Substitutions in an antibody Fv directed at acyl carrier protein

The target was an acyl carrier protein from Alphaproteobacteria. Its site combined a largely hydrophobic helical patch with flanking aromatic and acidic residues.

Target sequence: MASVKEIVLGAIKDINEDLDMEQFANPTDETPLYGDESELDSLSLVMLVGETEARINDEFDKAIVIASEKAMSMRNSPFRSIGALVEFIEGELAEA

Starting Fv: VH: EVQLQQSGPELVKPGASVKISCKASGYDINDYAMNWVKQSPEKSLEWIGEMLPSLGLDTYNQNFKAKATLTVDQSSSTAYMQLKSLTSEDSAVYYCARTLVGSDRSYRGALDVWGTGTTVTVSS VL: DIQMTQSPASLSASVGATVTITCRTSENINNYLAWYQQRQGKSPQLLVYAASNLADGVPSRFSGSGSGTQYSLKINSLQSEDVARYYCQHGKGYPYTFGGGTQLEIK

The two are predicted to dock like this:
């Protein structure tokens, strides 16, 4: 059974196969997804979030929504970095 | 046909606020980032900020963080920019503009459709 | 912020001429460079994205080139309808910034 972080990194790897972005060469929890330090375009970010959601729901047999009103209203966005996204997803899985 | 229709001209007093609308038609506003740009009377262009409605994300030019607030009403397909504490330096034409999306990615910073423009005049 | 130095500020050329507008950047922008045309009283229109790709509907007499910190917009066979103000703009990172613009006139 894959962890949440492994699933997120797998989705990033697949999105990045054609983009070859330096920010994803050696990803960490601080690796940016959205904001001043990220070169990831908006369509790719939306695709990453959608692909991650599908893989998480399949792996854990759940129906969570990552791009939710809760996520959108958070003061510290879950879309700012890999670590923030993982933490948000882990929280949603614990409540489901 | 893709169009961004903006609200009409505003003549306002210093210190007031104004809310400019930008109605999108011919596409799903949730599939694209929406940008706002200021054009001064001297014709210089300044990027104000970007809103990505599908994820509820926004990013502002630091020079406009205290001046502008960007929102989107997804049900009406309308983007808004509110400008507050207006001074004569805010007199300008304001444009909304969407980010270009190609077949396999978006092109960050490339603005393929621009709104009709909204002239804001701050009287002395 | 990335500074965009656009030159010349204005130029005048005859119909049929070839003109070049340049945009120099304060750092490498990895070809995240767009060119816009703004006719008098109209909204800007995208001409070129990603340094060299023509936007849909743009005549082939327009071309973009360059890399790194230097980029150019070239107009071959200048037409009277090309009278406009032209801007470069980078999209490498936030904030996006524009060049100061180039006013093109027909003489």
């Amino acid at each position: 059974m894959a962890s949440v972080k492994e699933i997120v990194l797998g989705a990033i790897k697949d999105i990045n196969e054609d983009l070859d972005m330096e920010q994803f060469a050696n990803p960490t929890d601080e690796t940016p997804l959205y904001g001043d330090e990220s070169e990831l375009d908006s369509l790719s970010l939306v695709m990453l979030v959608g692909e991650t959601e599908a893989r998480i729901n399949d792996e854990f047999d759940k129906a969570i929504v990552i791009a939710s009103e809760k996520a959108m209203s958070m003061r510290n966005s879950p879309f700012r970095s890999i670590g923030a996204l993982v933490e948000f997803i882990e929280g949603e899985l614990a409540e489901a | 046909e893709v169009q961004l229709q903006q609200s009409g001209p505003e003549l306002v007093k210093p210190g007031a606020s104004v809310k400019i609308s930008c109605k999108a038609s011919g596409y799903d506003i949730n599939d694209y980032a929406m940008n706002w740009v200021k054009q001064s009377p001297e014709k210089s262009l300044e990027w104000i900020g970007e809103m990505l409605p599908s994820l509820g994300l926004d990013t502002y030019n630091q020079n406009f963080k205290a001046k502008a607030t960007l929102t989107v009403d997804q049900s009406s397909s309308t983007a808004y920019m509110q400008l507050k504490s207006l001074t004569s330096e805010d007199s300008a034409v304001y444009y909304c503009a969407r980010t270009l999306v190609g077949s396999d990615r978006s092109y960050r910073g490339a603005l393929d459709v621009w709104g009709t423009g909204t002239t804001v005049t701050v009287s002395s | 912020d990335i500074q965009m130095t656009q030159s010349p500020a204005s130029l005048s050329a005859s119909v049929g001429a070839t003109v070049t507008i340049t945009c120099r950047t304060s750092e490498n922008i990895n070809n995240y460079l767009a060119w816009y045309q703004q006719r008098q009283g109209k909204s800007p229109q995208l001409l070129v994205y990603a340094a060299s790709n023509l936007a849909d509907g743009v005549p082939s007499r327009f071309s973009g080139s360059g890399s790194g910190t230097q980029y150019s917009l070239k107009i071959n066979s200048l037409q009277s309808e090309d009278v406009a103000r032209y801007y470069c703009q980078h999209g490498k990172g936030y904030p996006y910034t524009f060049g100061g613009g180039t006013q093109l006139e027909i003489k």

Binder residues carry H: or L: for the heavy or light chain, and target residues have no prefix. Numbering is sequential along each chain and follows no antibody scheme. All structures and binding effects described here were computed, and none was measured.

Initially, H:Leu52, H:Leu55 and H:Leu57 of CDR-H2 covered Tyr34, Ser42, Leu45, Val46, Val49 and Phe79, while CDR-H3 made hydrogen bonds around Asp41.

By the model's reckoning, H:L52I + H:L100R was a far stronger binder than the starting Fv. H:Ile52 kept the leucine's contact with Ser42 but left Val46, and H:Arg100 grazed Leu43, where its predecessor had no lasting contact. Elsewhere, H:Val101 settled against Ser42 and Val46, H:Arg105 bonded to the Asp14 backbone, and H:Thr59 lost its hydrogen bond to Tyr34. The benefit may therefore have come indirectly, from a better-seated CDR-H3. This mutant became the working design.

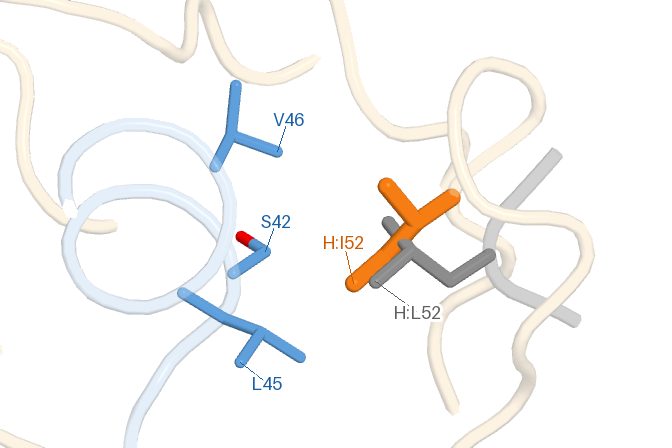
H:L52I beside Ser42, Leu45 and Val46, with the old side chain gray, the new one orange and target residues blue. In every panel, a dashed line is a polar contact in that particular model; the text follows the consensus of the predictions, so the two can differ.

Relative to the working design, H:G102S + H:R105Y + H:R108G probably bound far worse. Both arginines had formed salt bridges with Asp18, and H:Arg108 had also engaged Asp41 and Ser44. The mutant could not be placed reliably on the target, plausibly because it lacked these complementary charges.

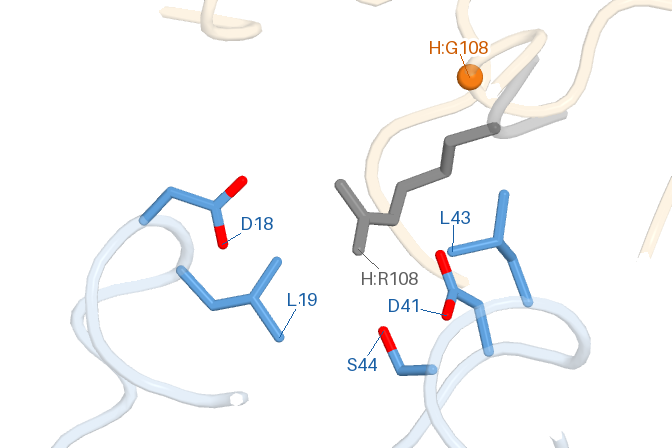
H:R108G laid onto the earlier pose, near Asp18, Asp41 and Ser44.

H:S54Y + L:Y96H appeared to leave predicted affinity much lower. H:Tyr54 rested against Val46 and Ala67, which the serine had only brushed, while L:His96 gave up faint contacts with Asp41 and Ser42. H:Arg105 also stopped packing against Asp18. These modest changes did not readily explain so large a decline.

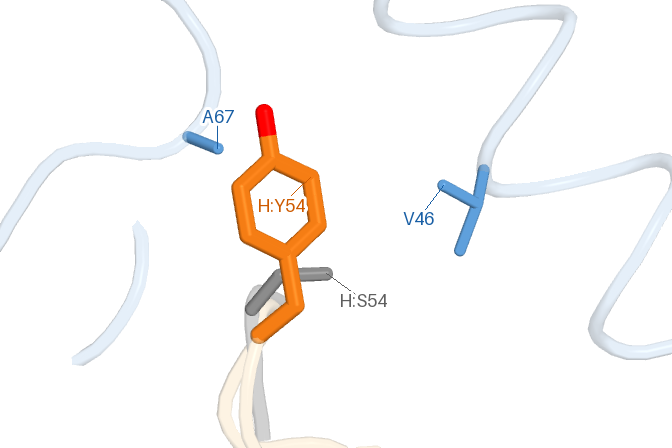
H:S54Y beside Val46 and Ala67.

H:L57S + H:G102P + H:D104E was predicted to leave the Fv much less able to bind. No dependable complex emerged. Serine could hardly reproduce the packing of H:Leu57 against Tyr34 and Phe79, and proline may have distorted CDR-H3 where H:Gly102 and H:Asp104 had skimmed Leu43.

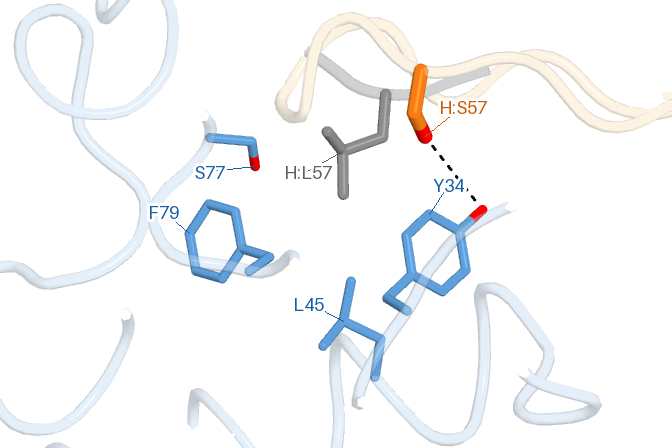
H:L57S beside Tyr34, Leu45 and Phe79.

For H:L57G + H:G102L, the computed verdict was a severely impaired binder. Its placement was again uncertain. The pair removed the side chain lying against Tyr34 and Phe79 and added bulk near Leu43, Val46 and Met47, and either change could have contributed.

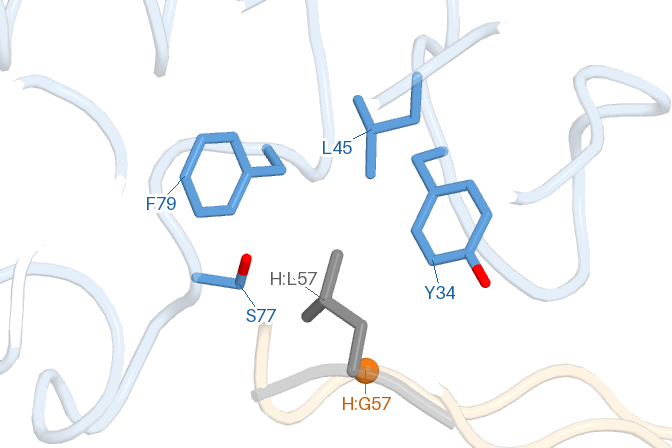
H:L57G beside Tyr34, Leu45 and Phe79.

The combination H:G56M + H:G102L + H:Y107F hurt predicted binding. Light contacts from H:Gly56 to Met72 and from H:Tyr107 to Leu43 disappeared, and H:Leu102 reached Gly50 as the Fv shifted. H:Arg105 gained a salt bridge with Glu17, but H:Glu50 lost its hydrogen bond to Ser42 and H:Leu57 left Phe79. The new leucine may have fitted only by displacing the binder.

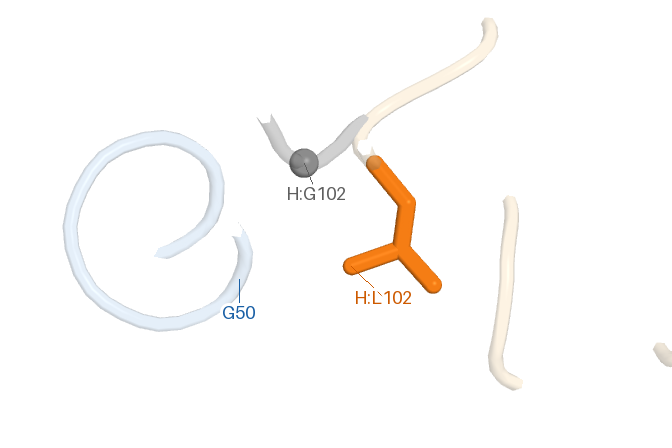
H:G102L near Gly50, with the old binder laid onto the new pose.

The model rated H:E50K + H:R100I a far weaker binder than the working design. It found no convincing arrangement for the complex. H:Glu50 had hydrogen-bonded to Ser42, and lysine cannot accept such a bond as a carboxylate does. Replacing H:Arg100, despite its marginal contact with Leu43, may also have unsettled CDR-H3.

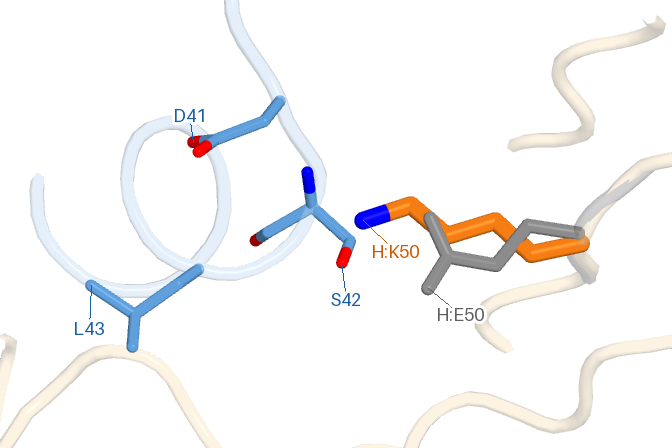
H:E50K laid onto the earlier pose, near Asp41, Ser42 and Leu43.

Compared with the working design, L:G91T + L:Y94W was expected to bind far worse. L:Tyr94 had lain against Asp41 and hydrogen-bonded to the Ser42 backbone. Tryptophan touched Gly35 and Asp41 but lacked that bond, while L:Thr91 added only a glancing contact with Asp41. New contacts elsewhere with Ile15 and Leu19 apparently did not compensate.

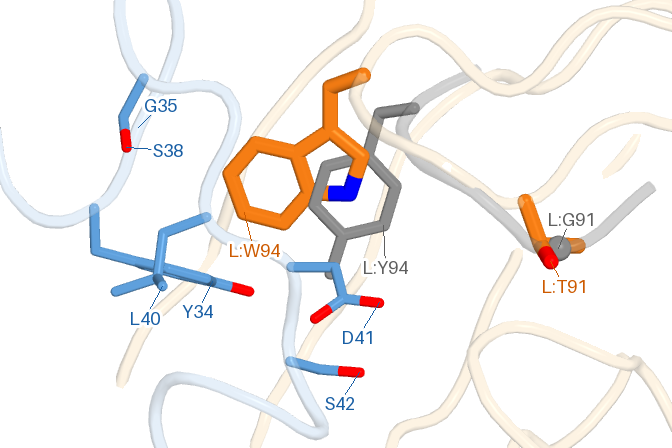
L:G91T + L:Y94W near Gly35, Asp41 and Ser42.

H:V101G + H:R105I + L:N30Y seemed to leave modelled affinity much lower. H:Val101 had fitted against Ser42, Leu43 and Val46, H:Arg105 had engaged Asp14, Asp18 and Met47, and L:Asn30 had just reached Asp18. Losing packing and charge together was a plausible cause, although no trustworthy structure was available to show it.

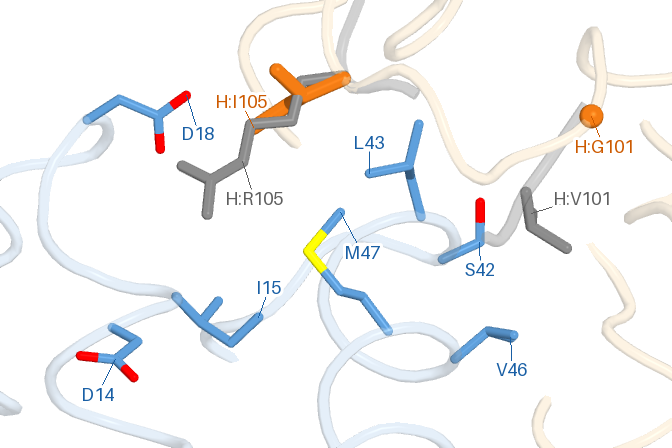
H:V101G + H:R105I laid onto the earlier pose, near Asp14, Asp18, Leu43 and Val46.

H:V101I + H:R108Y was expected to make the Fv far less able to bind. Its position on the target was unresolved. Tyrosine could not replace the arginine's salt bridges to Asp18 and Asp41, and isoleucine may have crowded the valine's place beside Leu43 and Val46.

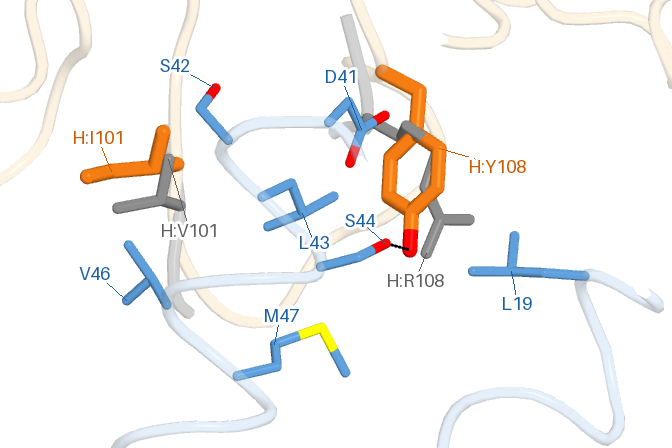
H:V101I + H:R108Y near Asp41, Leu43, Ser44 and Val46.

The prediction for H:R105K + H:R108P was a greatly impaired binder. Lysine preserved one positive charge, but proline removed the side chain that had linked Asp18, Asp41 and Ser44. Like the earlier mutants lacking H:Arg108, this one yielded no reliable complex, suggesting that the arginine served as an anchor.

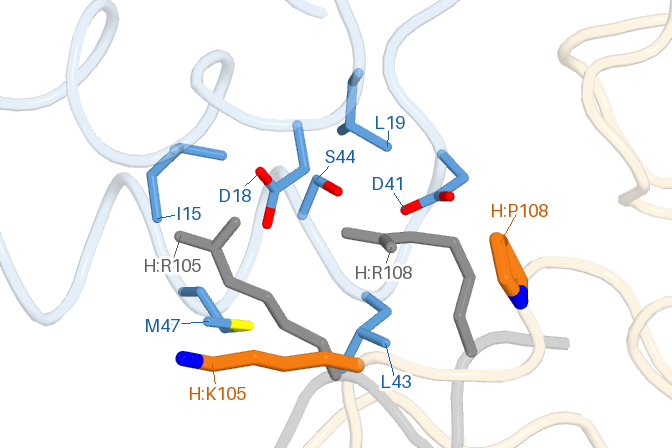
H:R105K + H:R108P near Asp18, Asp41, Ser44 and Met47.

Together, H:T59G + L:G91R + L:Y94F badly hurt computed binding. H:Gly59, like the threonine, only brushed Tyr34, and L:Arg91 gained little contact with Asp41 and Ser42. L:Phe94, lacking the hydroxyl, lost the Ser42 hydrogen bond and lay against Tyr34 and Gly35. H:Arg108 also parted from Asp41, so disruption of this polar network was a likely cause.

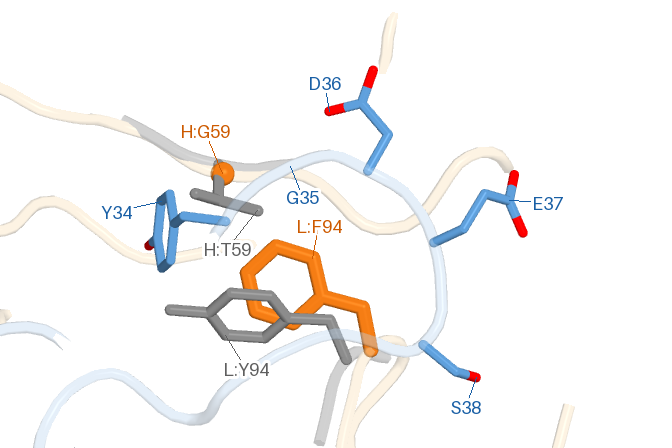
H:T59G + L:Y94F near Tyr34, Gly35 and Asp36, with the old binder laid onto the new pose.

In the model's estimate, H:S54V + H:S103T + L:N30K was a stronger binder than the working design. H:Val54 packed against Val46, which serine had scarcely reached, and L:Lys30 exchanged a faint Asp18 contact for a salt bridge with Asp20. H:Thr103 grazed Leu43 as well as Met47. Elsewhere, H:Gly102 gained a main-chain hydrogen bond with Leu43, and L:Tyr32 met Leu19. Both valine and lysine suited their surroundings, but no substitution could be credited alone. All three were carried into the working design.

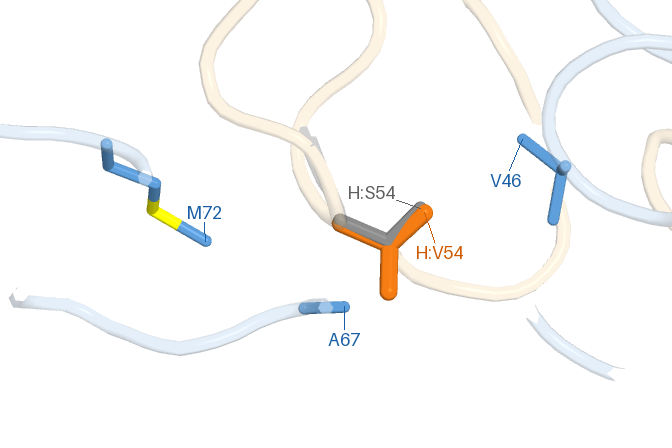
H:S54V beside Val46, Ala67 and Met72.

Against this new working design, H:M34I + H:L57A was predicted to bind far worse. Neither H:Met34 nor its replacement made lasting contact with the target. H:Ala57 retained Tyr34 but lost Phe79. Other binder residues gathered around Tyr34, while H:Arg105 lost its bond to Asp14 and H:Arg108 its bridge to Asp18, suggesting that the disturbance spread across the interface.

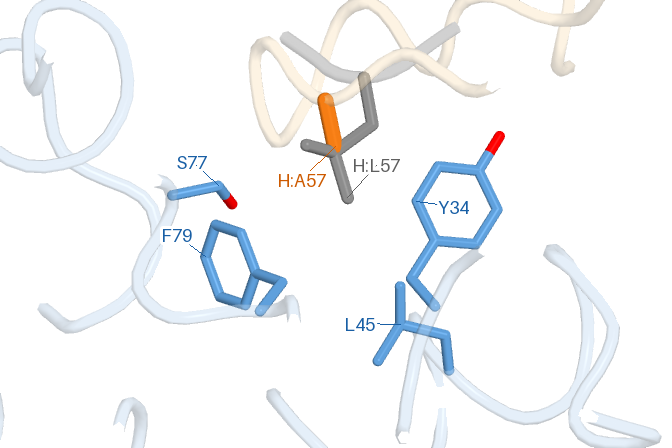
H:L57A beside Tyr34, Leu45 and Phe79.

H:L57A + H:D58E + H:R105P appeared to leave predicted affinity about where it was. Alanine again lost Phe79, H:Glu58 lost the backbone hydrogen bond to Tyr34, and H:Pro105 gave up Asp14, Asp18 and Met47. H:Ile52 and H:Thr59 closed against Tyr34, the latter also bonding to the Gly35 backbone. These gains did not clearly explain why so many losses were tolerated. The working design was retained.

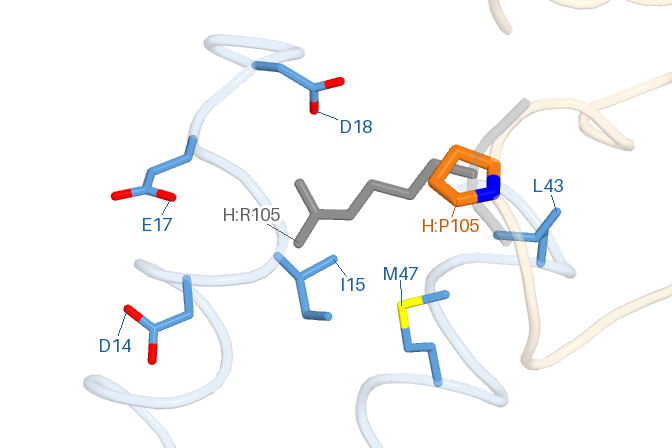
H:R105P near Asp14, Asp18, Leu43 and Met47.

H:D58N + H:G102L was computed to leave the Fv much less able to bind. The original residues had made backbone hydrogen bonds to Tyr34 and Leu43, respectively, and the mutant had no credible placement. Such bonds can survive substitution, but leucine may have kept CDR-H3 from approaching the helix closely.

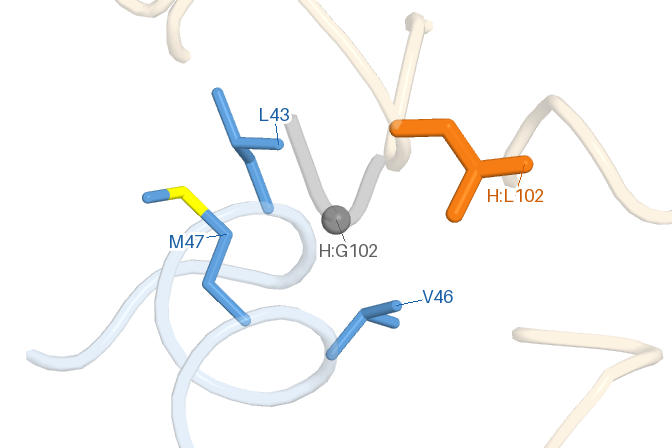
H:G102L beside Leu43, Val46 and Met47.

The best design overall carried H:L52I + H:S54V + H:L100R + H:S103T + L:N30K and was predicted to bind far better than the starting Fv, with a confidently modelled interface.

Final Fv: VH: EVQLQQSGPELVKPGASVKISCKASGYDINDYAMNWVKQSPEKSLEWIGEMIPVLGLDTYNQNFKAKATLTVDQSSSTAYMQLKSLTSEDSAVYYCARTRVGTDRSYRGALDVWGTGTTVTVSS VL: DIQMTQSPASLSASVGATVTITCRTSENIKNYLAWYQQRQGKSPQLLVYAASNLADGVPSRFSGSGSGTQYSLKINSLQSEDVARYYCQHGKGYPYTFGGGTQLEIK

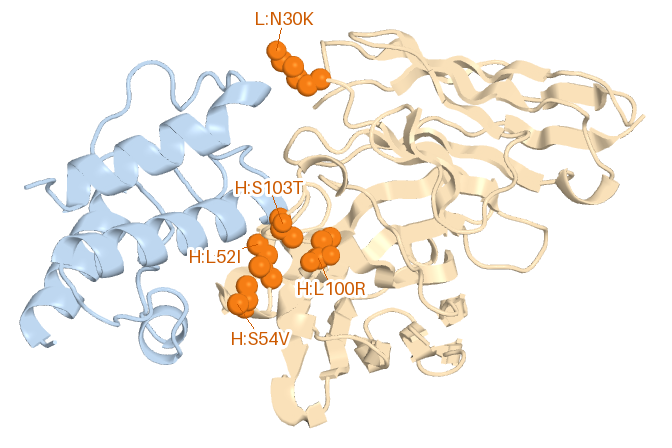
The final complex, with the target pale blue, the binder pale orange and side chains that differ from the start as orange spheres.

Overall, the predictions favored aliphatic side chains over the target's hydrophobic patch: H:Ile52, H:Val54, H:Leu55 and H:Val101 along the helix bearing Val46, and H:Leu57 against Tyr34 and Phe79. They favored positive charges at the acidic rim, notably H:Arg108 between Asp18 and Asp41, along with L:Lys30 at Asp20. H:Arg100 may have helped indirectly, whereas H:Arg105 was dispensable in one combination. H:Glu50 and L:Tyr94 supplied hydrogen bonds to Ser42, and H:Gly102 allowed a close backbone approach to Leu43.

The predictions disfavored mutants that replaced H:Gly102, H:Val101, H:Arg108 or L:Tyr94, reversed the charge of H:Glu50 or, with one exception, shortened H:Leu57. Because every mutant carried several substitutions, these preferences remained inferences about individual positions.